The target was small ribosomal subunit protein bS6 from Flavobacteriales: MSHYESMFILNPALSEPQVKDAIKKYEDFLKSKGCNIVDVENWGLKKLAYKIQNKLSGFYALIDFEFDGSYENIINLYETELKRDERVMRYLNVSLDKDANAWAVKRRNKLKKEKL

The starting binder was an antibody Fv: VH: DVQLQESGPSLVKPSQTLSLTCSVTGDVSSIYALSWIRKFPGNRLEYMGYVTRSGKTYYNPSLKSRISITRDTSKNQYYLDLNSVTTEDTATYYCANFALQYWGQGTLVTVSA VL: DIVLTQSPATLSVTPGNSVSLSCRASQSVLSAVHWYQQKSHESPRLLIKAASTLMSGIPSRFSGSGSGTDFTLSINSVETEDFGMYFCQQYYSRLSTFGGGTKLEIK

Modelled complex:
């Protein structure tokens, strides 16, 4: 099984319903490819450490998913969809193993605390 | 690659708590979330819930007031507690990975006075 | 809750003949359906993922099709080792549900 953490940052001009629609698009895309969605997190609007597309904030979302089979083909397709979506300012997809999982959990907890 | 095995009592009295352990061996790092499933007499399967590696839980609403799924990452063990059992909770209980590809052998739990 | 209805409940077949098993969802689940085989005293075995993708090690006589609400598992030229229970599962919601099963038995 391949396990990925997908984090993406959406345009801060989106409404809350538009943010939910964007997250649902990618959740449904991954499900349609046979991925199992382990967790979906909407972290809300956060300040950026640096400007992205001349913005100082963005909506953070995380999709934690896994799949069996050729992960390169699925990840390539998913990244193509993310790149083409004008709502998505940035994304980072990380393959997890036991060491990367610990890093990913620590990073998620840090970002959650910054929201507060 | 990864092995899952359920353990616990095979007989529980009504009104007691059913407690089971799932032990994970082999490629334990491949388990990112662990599921509990049960099969009733008559071959009906019910997904009970899961726990993620970070400890977040998701429960079947039909069981929400009675179920607890926990884990001990240092022991590679996962636990199922089902409170206030009745004879209708008699089933074979399985643990499985989140994708439901790797299943334990199952353990039959009978609830009887 | 997403209800999966499997039909028929029991399917009697002579080895060598082909069969189709139906799974209908109470709402669209896209292609987020898995198919399992379970023989007596065994754990469920994943046959087909994502409606149509055959799992490694599963004979090519098994195939899956469908999307939305209607899904089919097909077995071309049933063999004696194919008899047992078959379940569909939706994973569109994080809390999965299973169909009631179809028993495939020798005619």

The site ran from a helix carrying K24, E27, D28 and K31, through a loop at G34, onto strands bearing N36 to V40, D64, E66 and H3. M1, D68, L96 and N101 lay around its margins. Binder residues are marked heavy or light, unmarked residues belong to the target, and numbering is sequential along each chain. All structures and binding effects were computed, not measured.

## Variant 1: light M55R

The first swap replaced light M55 in CDR-L2, which grazed D68. Predicted recognition was about equal to that of the starting baseline, so the swap was not kept. The arginine made no steady contact, despite the nearby acid.

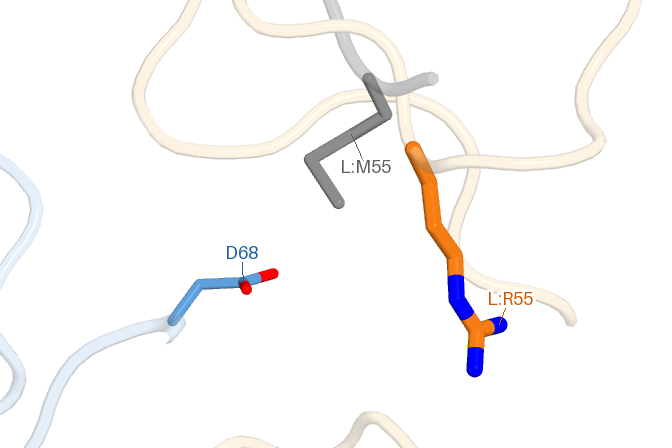
Light M55R beside D68, with the old side chain gray, the new one orange and the target blue. Throughout, dashed lines are the polar contacts of just the one model drawn; only those that persist from model to model count as bonds in the text.

## Variant 2: heavy Y58H + light Y91S

Heavy Y58 in CDR-H2 had no stable partner, while light Y91 in CDR-L3 hydrogen-bonded to the K31 backbone and rested on G34. Together the swaps had a neutral influence on modelled binding and were dropped. The histidine brushed D39, the serine brushed N36, and the pose shifted. New packing, including light K49 against D68, may have offset the losses.

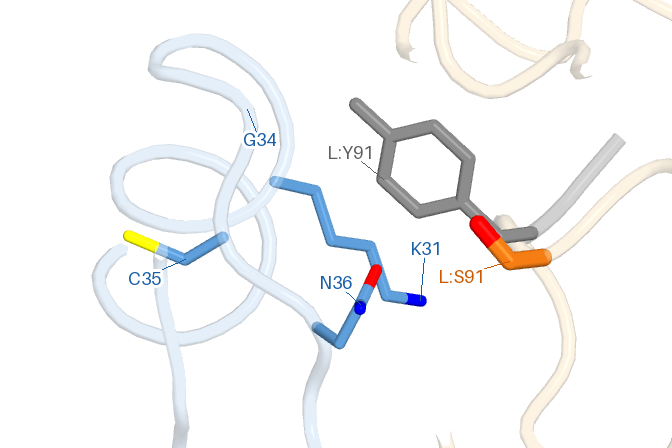
Light Y91S with K31, G34, C35 and N36.

## Variant 3: light M55R + light L95I

The swap beside D68 returned with another at light L95, a CDR-L3 residue without lasting target contact. The prediction was an improvement, and the pair entered the baseline. Neither new side chain engaged the target steadily, so the contacts offered no explanation. Since light M55R alone had been neutral, light L95I probably contributed, alone or in combination.

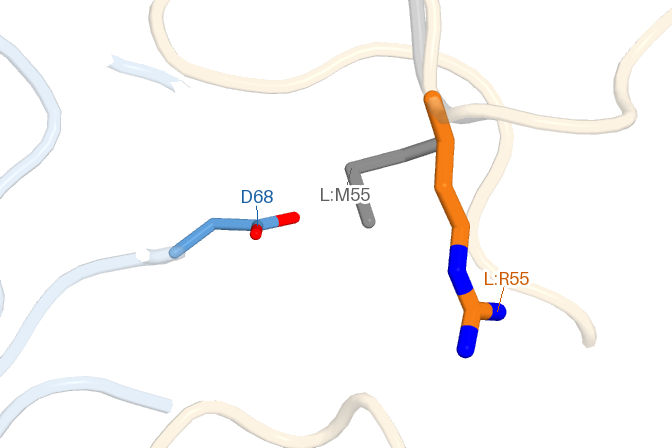
Light M55R and D68 in the double variant.

## Variant 4: heavy Y32I + light L30D

Heavy Y32 in CDR-H1 lay against H3 and V38 and hydrogen-bonded to R108; light L30 in CDR-L1 leaned on D28. Per the model, the pair probably impaired recognition, and the baseline stood. Isoleucine packed against H3, V38 and E66 without the hydrogen bond, while aspartate only skimmed K31 and S32. An acid near D28 may have been repelled, but the two effects could not be separated.

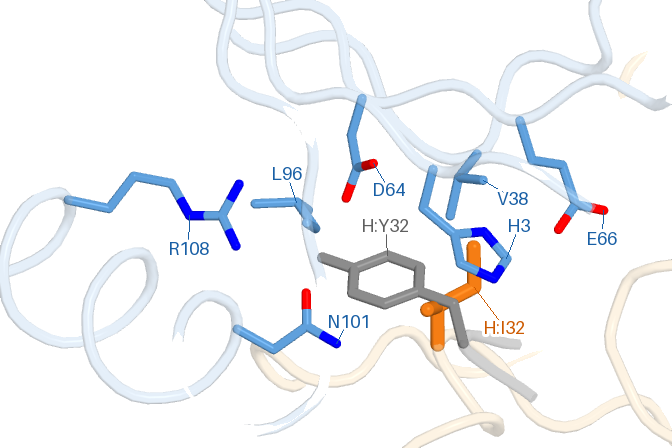
Heavy Y32I among H3, V38, E66 and R108.

## Variant 5: light Y91F

This swap removed the hydroxyl that light Y91 offered to the K31 backbone. Predicted binding was equivalent to the baseline's, and tyrosine stayed. Phenylalanine still covered G34. Along with the earlier serine variant, this suggested that the hydrogen bond was dispensable at this stage.

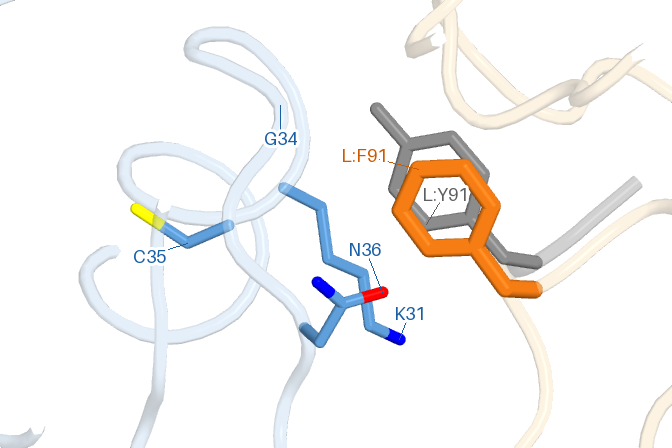
Light Y91F near K31 and G34.

## Variant 6: heavy Y32K

Heavy Y32, touching H3, V38 and R108, was now changed alone. Modelled recognition was poorer than in the baseline, which was retained. Lysine kept only the H3 contact, and heavy K56 lost a salt bridge to E41. A flexible cation may have been ill suited to a spot between hydrophobic V38 and positive R108.

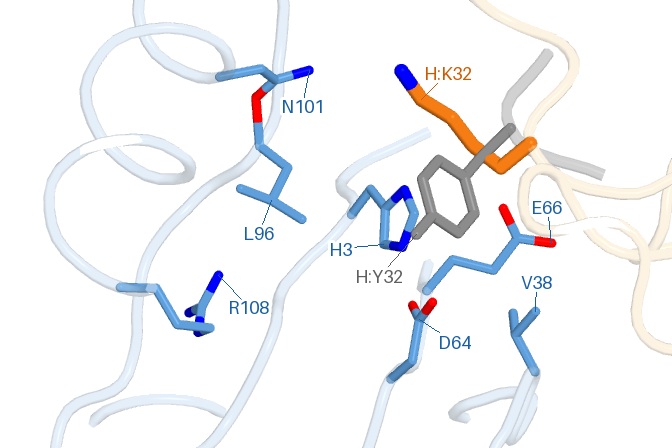
Heavy Y32K with H3, V38 and R108.

## Variant 7: heavy T52Y

Heavy T52 in CDR-H2 sat against V38. The swap strongly disfavored predicted binding and was discarded. Tyrosine reached V38, D39 and D64 and hydrogen-bonded to D64, while the bridge from heavy K56 to E41 disappeared. These contacts hardly explained so large a drop; perhaps the ring crowded the sheet or shielded its acids from water.

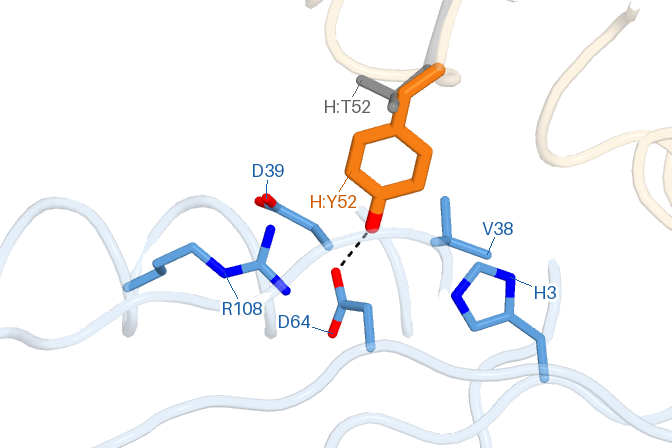
Heavy T52Y with V38, D39 and D64.

## Variant 8: heavy F98H

Heavy F98 in CDR-H3 lay across N36, I37, V38 and E66, at the centre of the site. The computed result was an improvement, and histidine joined the baseline. It kept the packing against N36 and V38 and hydrogen-bonded to the I37 backbone; light S31 also gained a bond to the S32 backbone. A polar ring probably suited this strand because it could both pack and satisfy an exposed backbone group.

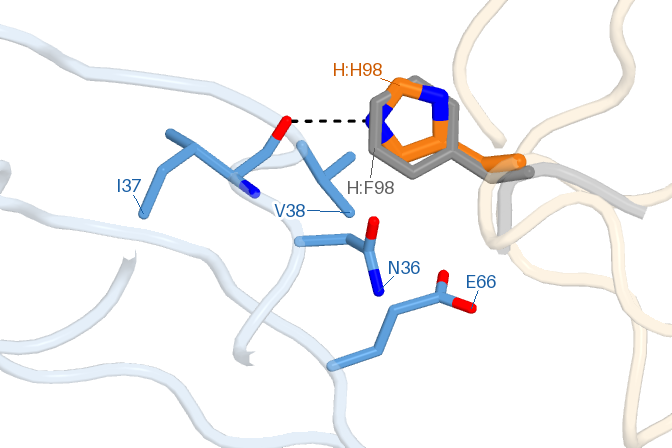
Heavy F98H with N36, I37, V38 and E66.

## Variant 9: light A32F

Light A32 in CDR-L1 only just reached K31. By the model's estimate, phenylalanine probably left recognition intact, and it was not adopted. The ring spread over D28, K31 and S32, but light L30, light S31 and light Y91 each lost a contact. It seemed to trade existing interactions for its own.

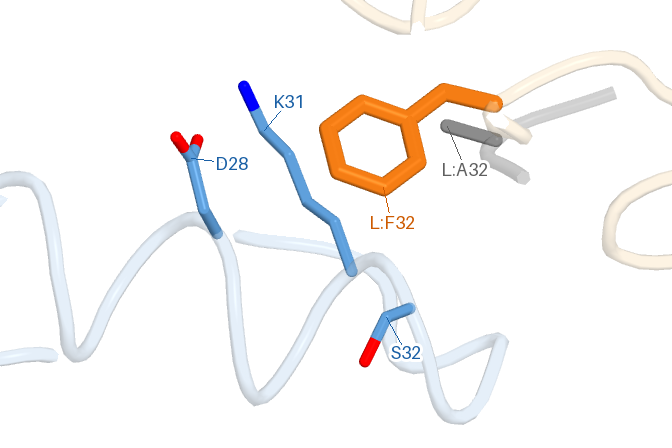
Light A32F beside D28, K31 and S32.

## Variant 10: light R94Y

Light R94 in CDR-L3 formed a salt bridge with E27. The swap produced far looser predicted binding, so arginine remained. Tyrosine still hydrogen-bonded to E27, but the charge pairing was gone, as was the bond from light S31 to S32. A neutral donor was apparently a poor substitute for a cation here.

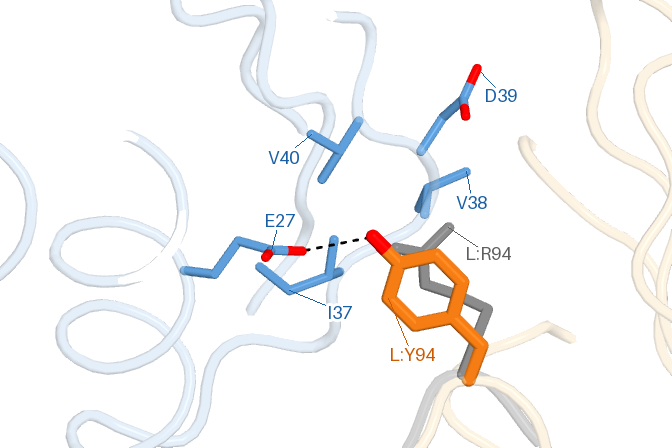
Light R94Y with E27 and the strand from I37 to V40.

## Variant 11: heavy Y32K

In the updated baseline, heavy Y32 packed against H3 and N101 and bonded to the L96 backbone. With lysine, computed recognition was again poorer, and the swap was set aside. Only its H3 contact survived. Heavy R53 gained salt bridges to E5 and D64, which apparently could not compensate for placing a charge at this position.

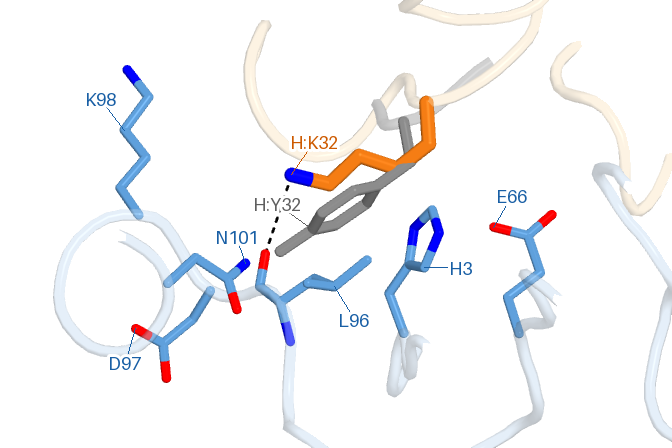
Heavy Y32K with H3, L96 and N101.

## Variant 12: heavy A99Q

Heavy A99 in CDR-H3 made glancing contact with M1, N36 and E66. Glutamine disfavored modelled binding and was not kept. It packed against all three and F67, and bonded to the E66 backbone, but the light chain lost contacts with S32 and D28. Extra bulk here may have disturbed the fit along the helix.

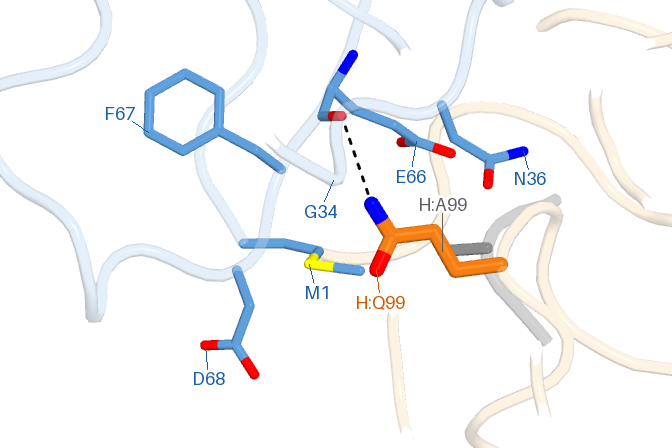
Heavy A99Q among M1, N36, E66 and F67.

## Variant 13: heavy Q101G

Heavy Q101, also in CDR-H3, lightly touched M1 and D68. The swap was a predicted improvement and was carried forward. Glycine itself merely grazed D68, but heavy N97 now hydrogen-bonded to E66, the heavy H98 backbone bonded to N36, and heavy Y50 packed against V38. Less bulk or more backbone freedom probably let the loop settle onto the sheet.

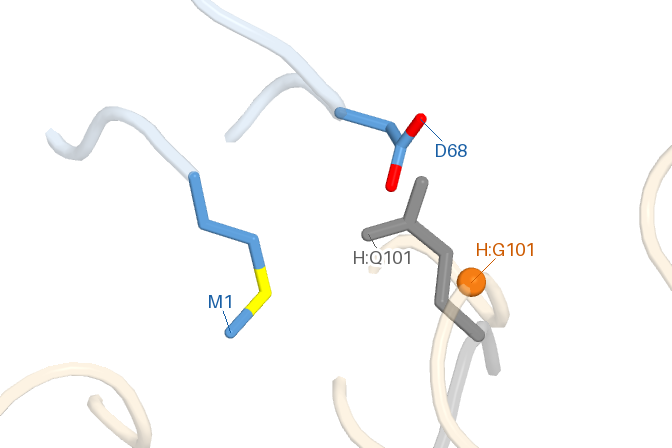
Heavy Q101G near M1 and D68.

## Variant 14: heavy S29A + heavy Y50W

Heavy S29 in CDR-H1 brushed K98, while heavy Y50 in CDR-H2 both packed against V38 and bonded to its backbone. The model indicated that the pair probably impaired recognition, leaving the baseline unchanged. Alanine packed against K98. Tryptophan stayed on V38 without the hydrogen bond, and heavy K56 and heavy Y58 lost contacts with D39. Disruption along this strand was a plausible cause, though neither swap was tested alone.

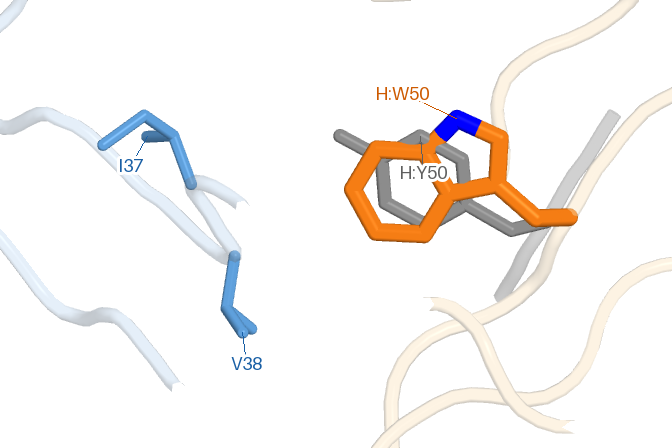
Heavy Y50W beside I37 and V38.

## Variant 15: heavy Y32A

By now heavy Y32 touched H3, V38 and L96 and hydrogen-bonded to D64. Alanine gave roughly equivalent predicted binding and was not adopted. It packed against H3 and E66, and its backbone bonded to E66. The ring therefore seemed inessential in this baseline, and lysine's earlier penalties may have reflected its charge or length more than the missing tyrosine.

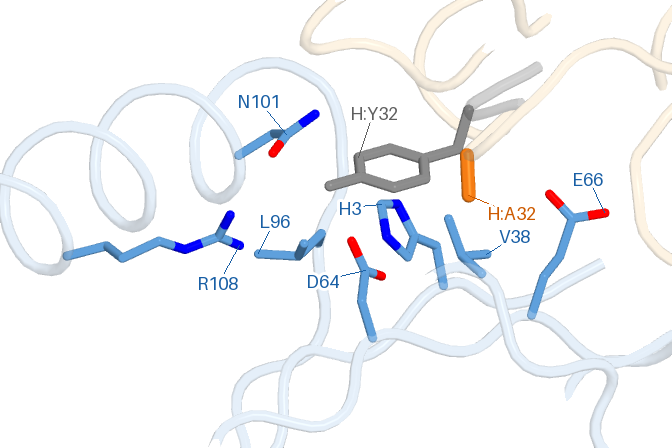
Heavy Y32A with H3, V38, D64, E66 and L96.

## Variant 16: heavy Y102H

Heavy Y102, at the end of CDR-H3, rested on M1. With histidine, modelled recognition matched the baseline, which stayed as it was. The M1 contact persisted, suggesting that either ring could serve at this margin.

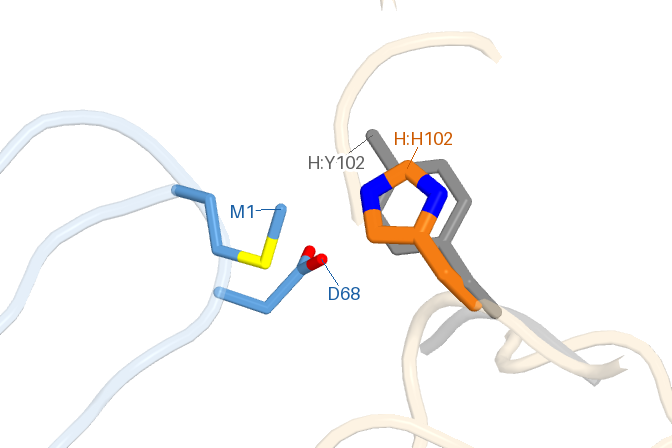
Heavy Y102H near M1 and D68.

## Variant 17: light S31Q + light A50E

Light S31 in CDR-L1 skimmed S32, and light A50 in CDR-L2 skimmed S32, K33 and G34. Together the swaps strongly disfavored predicted binding and were rejected. Glutamine found no steady partner, glutamate pressed on G34, and the pose shifted, costing heavy-chain contacts with V38, D39 and D64. The longer side chains may not have fitted at the helix end, though either swap could have been responsible.

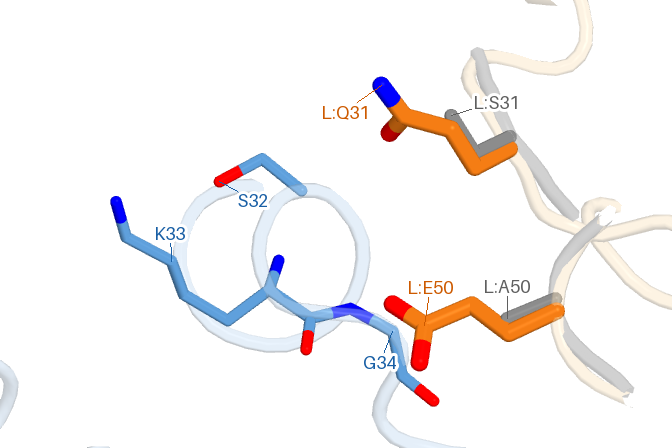
Light A50E + light S31Q near S32, K33 and G34, with the old binder laid onto the new pose.

## The final design and the target's preferences

The best design carried heavy F98H + heavy Q101G + light M55R + light L95I. It was predicted to bind far better than the start, with a confidently modelled interface.

Its sequence was: VH: DVQLQESGPSLVKPSQTLSLTCSVTGDVSSIYALSWIRKFPGNRLEYMGYVTRSGKTYYNPSLKSRISITRDTSKNQYYLDLNSVTTEDTATYYCANHALGYWGQGTLVTVSA VL: DIVLTQSPATLSVTPGNSVSLSCRASQSVLSAVHWYQQKSHESPRLLIKAASTLRSGIPSRFSGSGSGTDFTLSINSVETEDFGMYFCQQYYSRISTFGGGTKLEIK

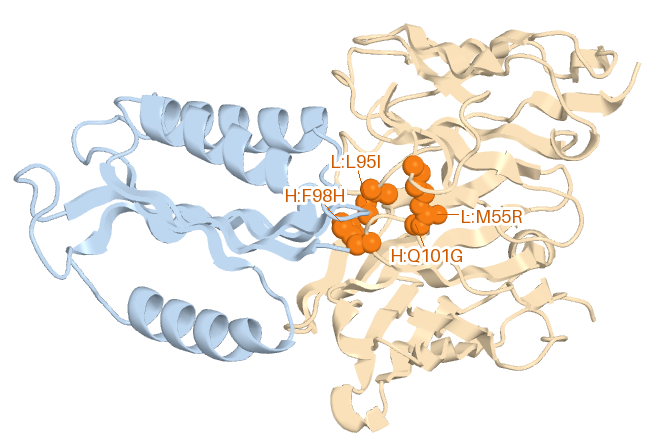
The final complex, with the target pale blue, the binder pale orange and side chains that differ from the start as orange spheres.

At the centre, the predictions favored side chains that combined packing with hydrogen bonds to the target's backbone: histidine at heavy 98 for I37 and, less certainly, tyrosine at heavy 50 for V38. Around them they favored small residues, namely threonine at heavy 52, alanine at heavy 99 and glycine at heavy 101.

The target's acids were met by cations. Light R94 opposite E27 had the clearest support. Heavy K56 paired with D39, and light R55 eventually paired with D68, although that swap had been neutral alone. Light Y91 and light Y92 covered the helix around K31, while heavy Y32 and heavy Y102 held the H3 and M1 side. Of these, light 91 tolerated phenylalanine, heavy 32 alanine and heavy 102 histidine.

The predictions argued against lysine at heavy 32, losing the charge at light 94, enlarging heavy 52 or heavy 99, and lengthening light 31 and light 50 together. Larger side chains repeatedly touched more of the target without improving modelled binding, whereas a polar ring and a trimmed loop both improved it.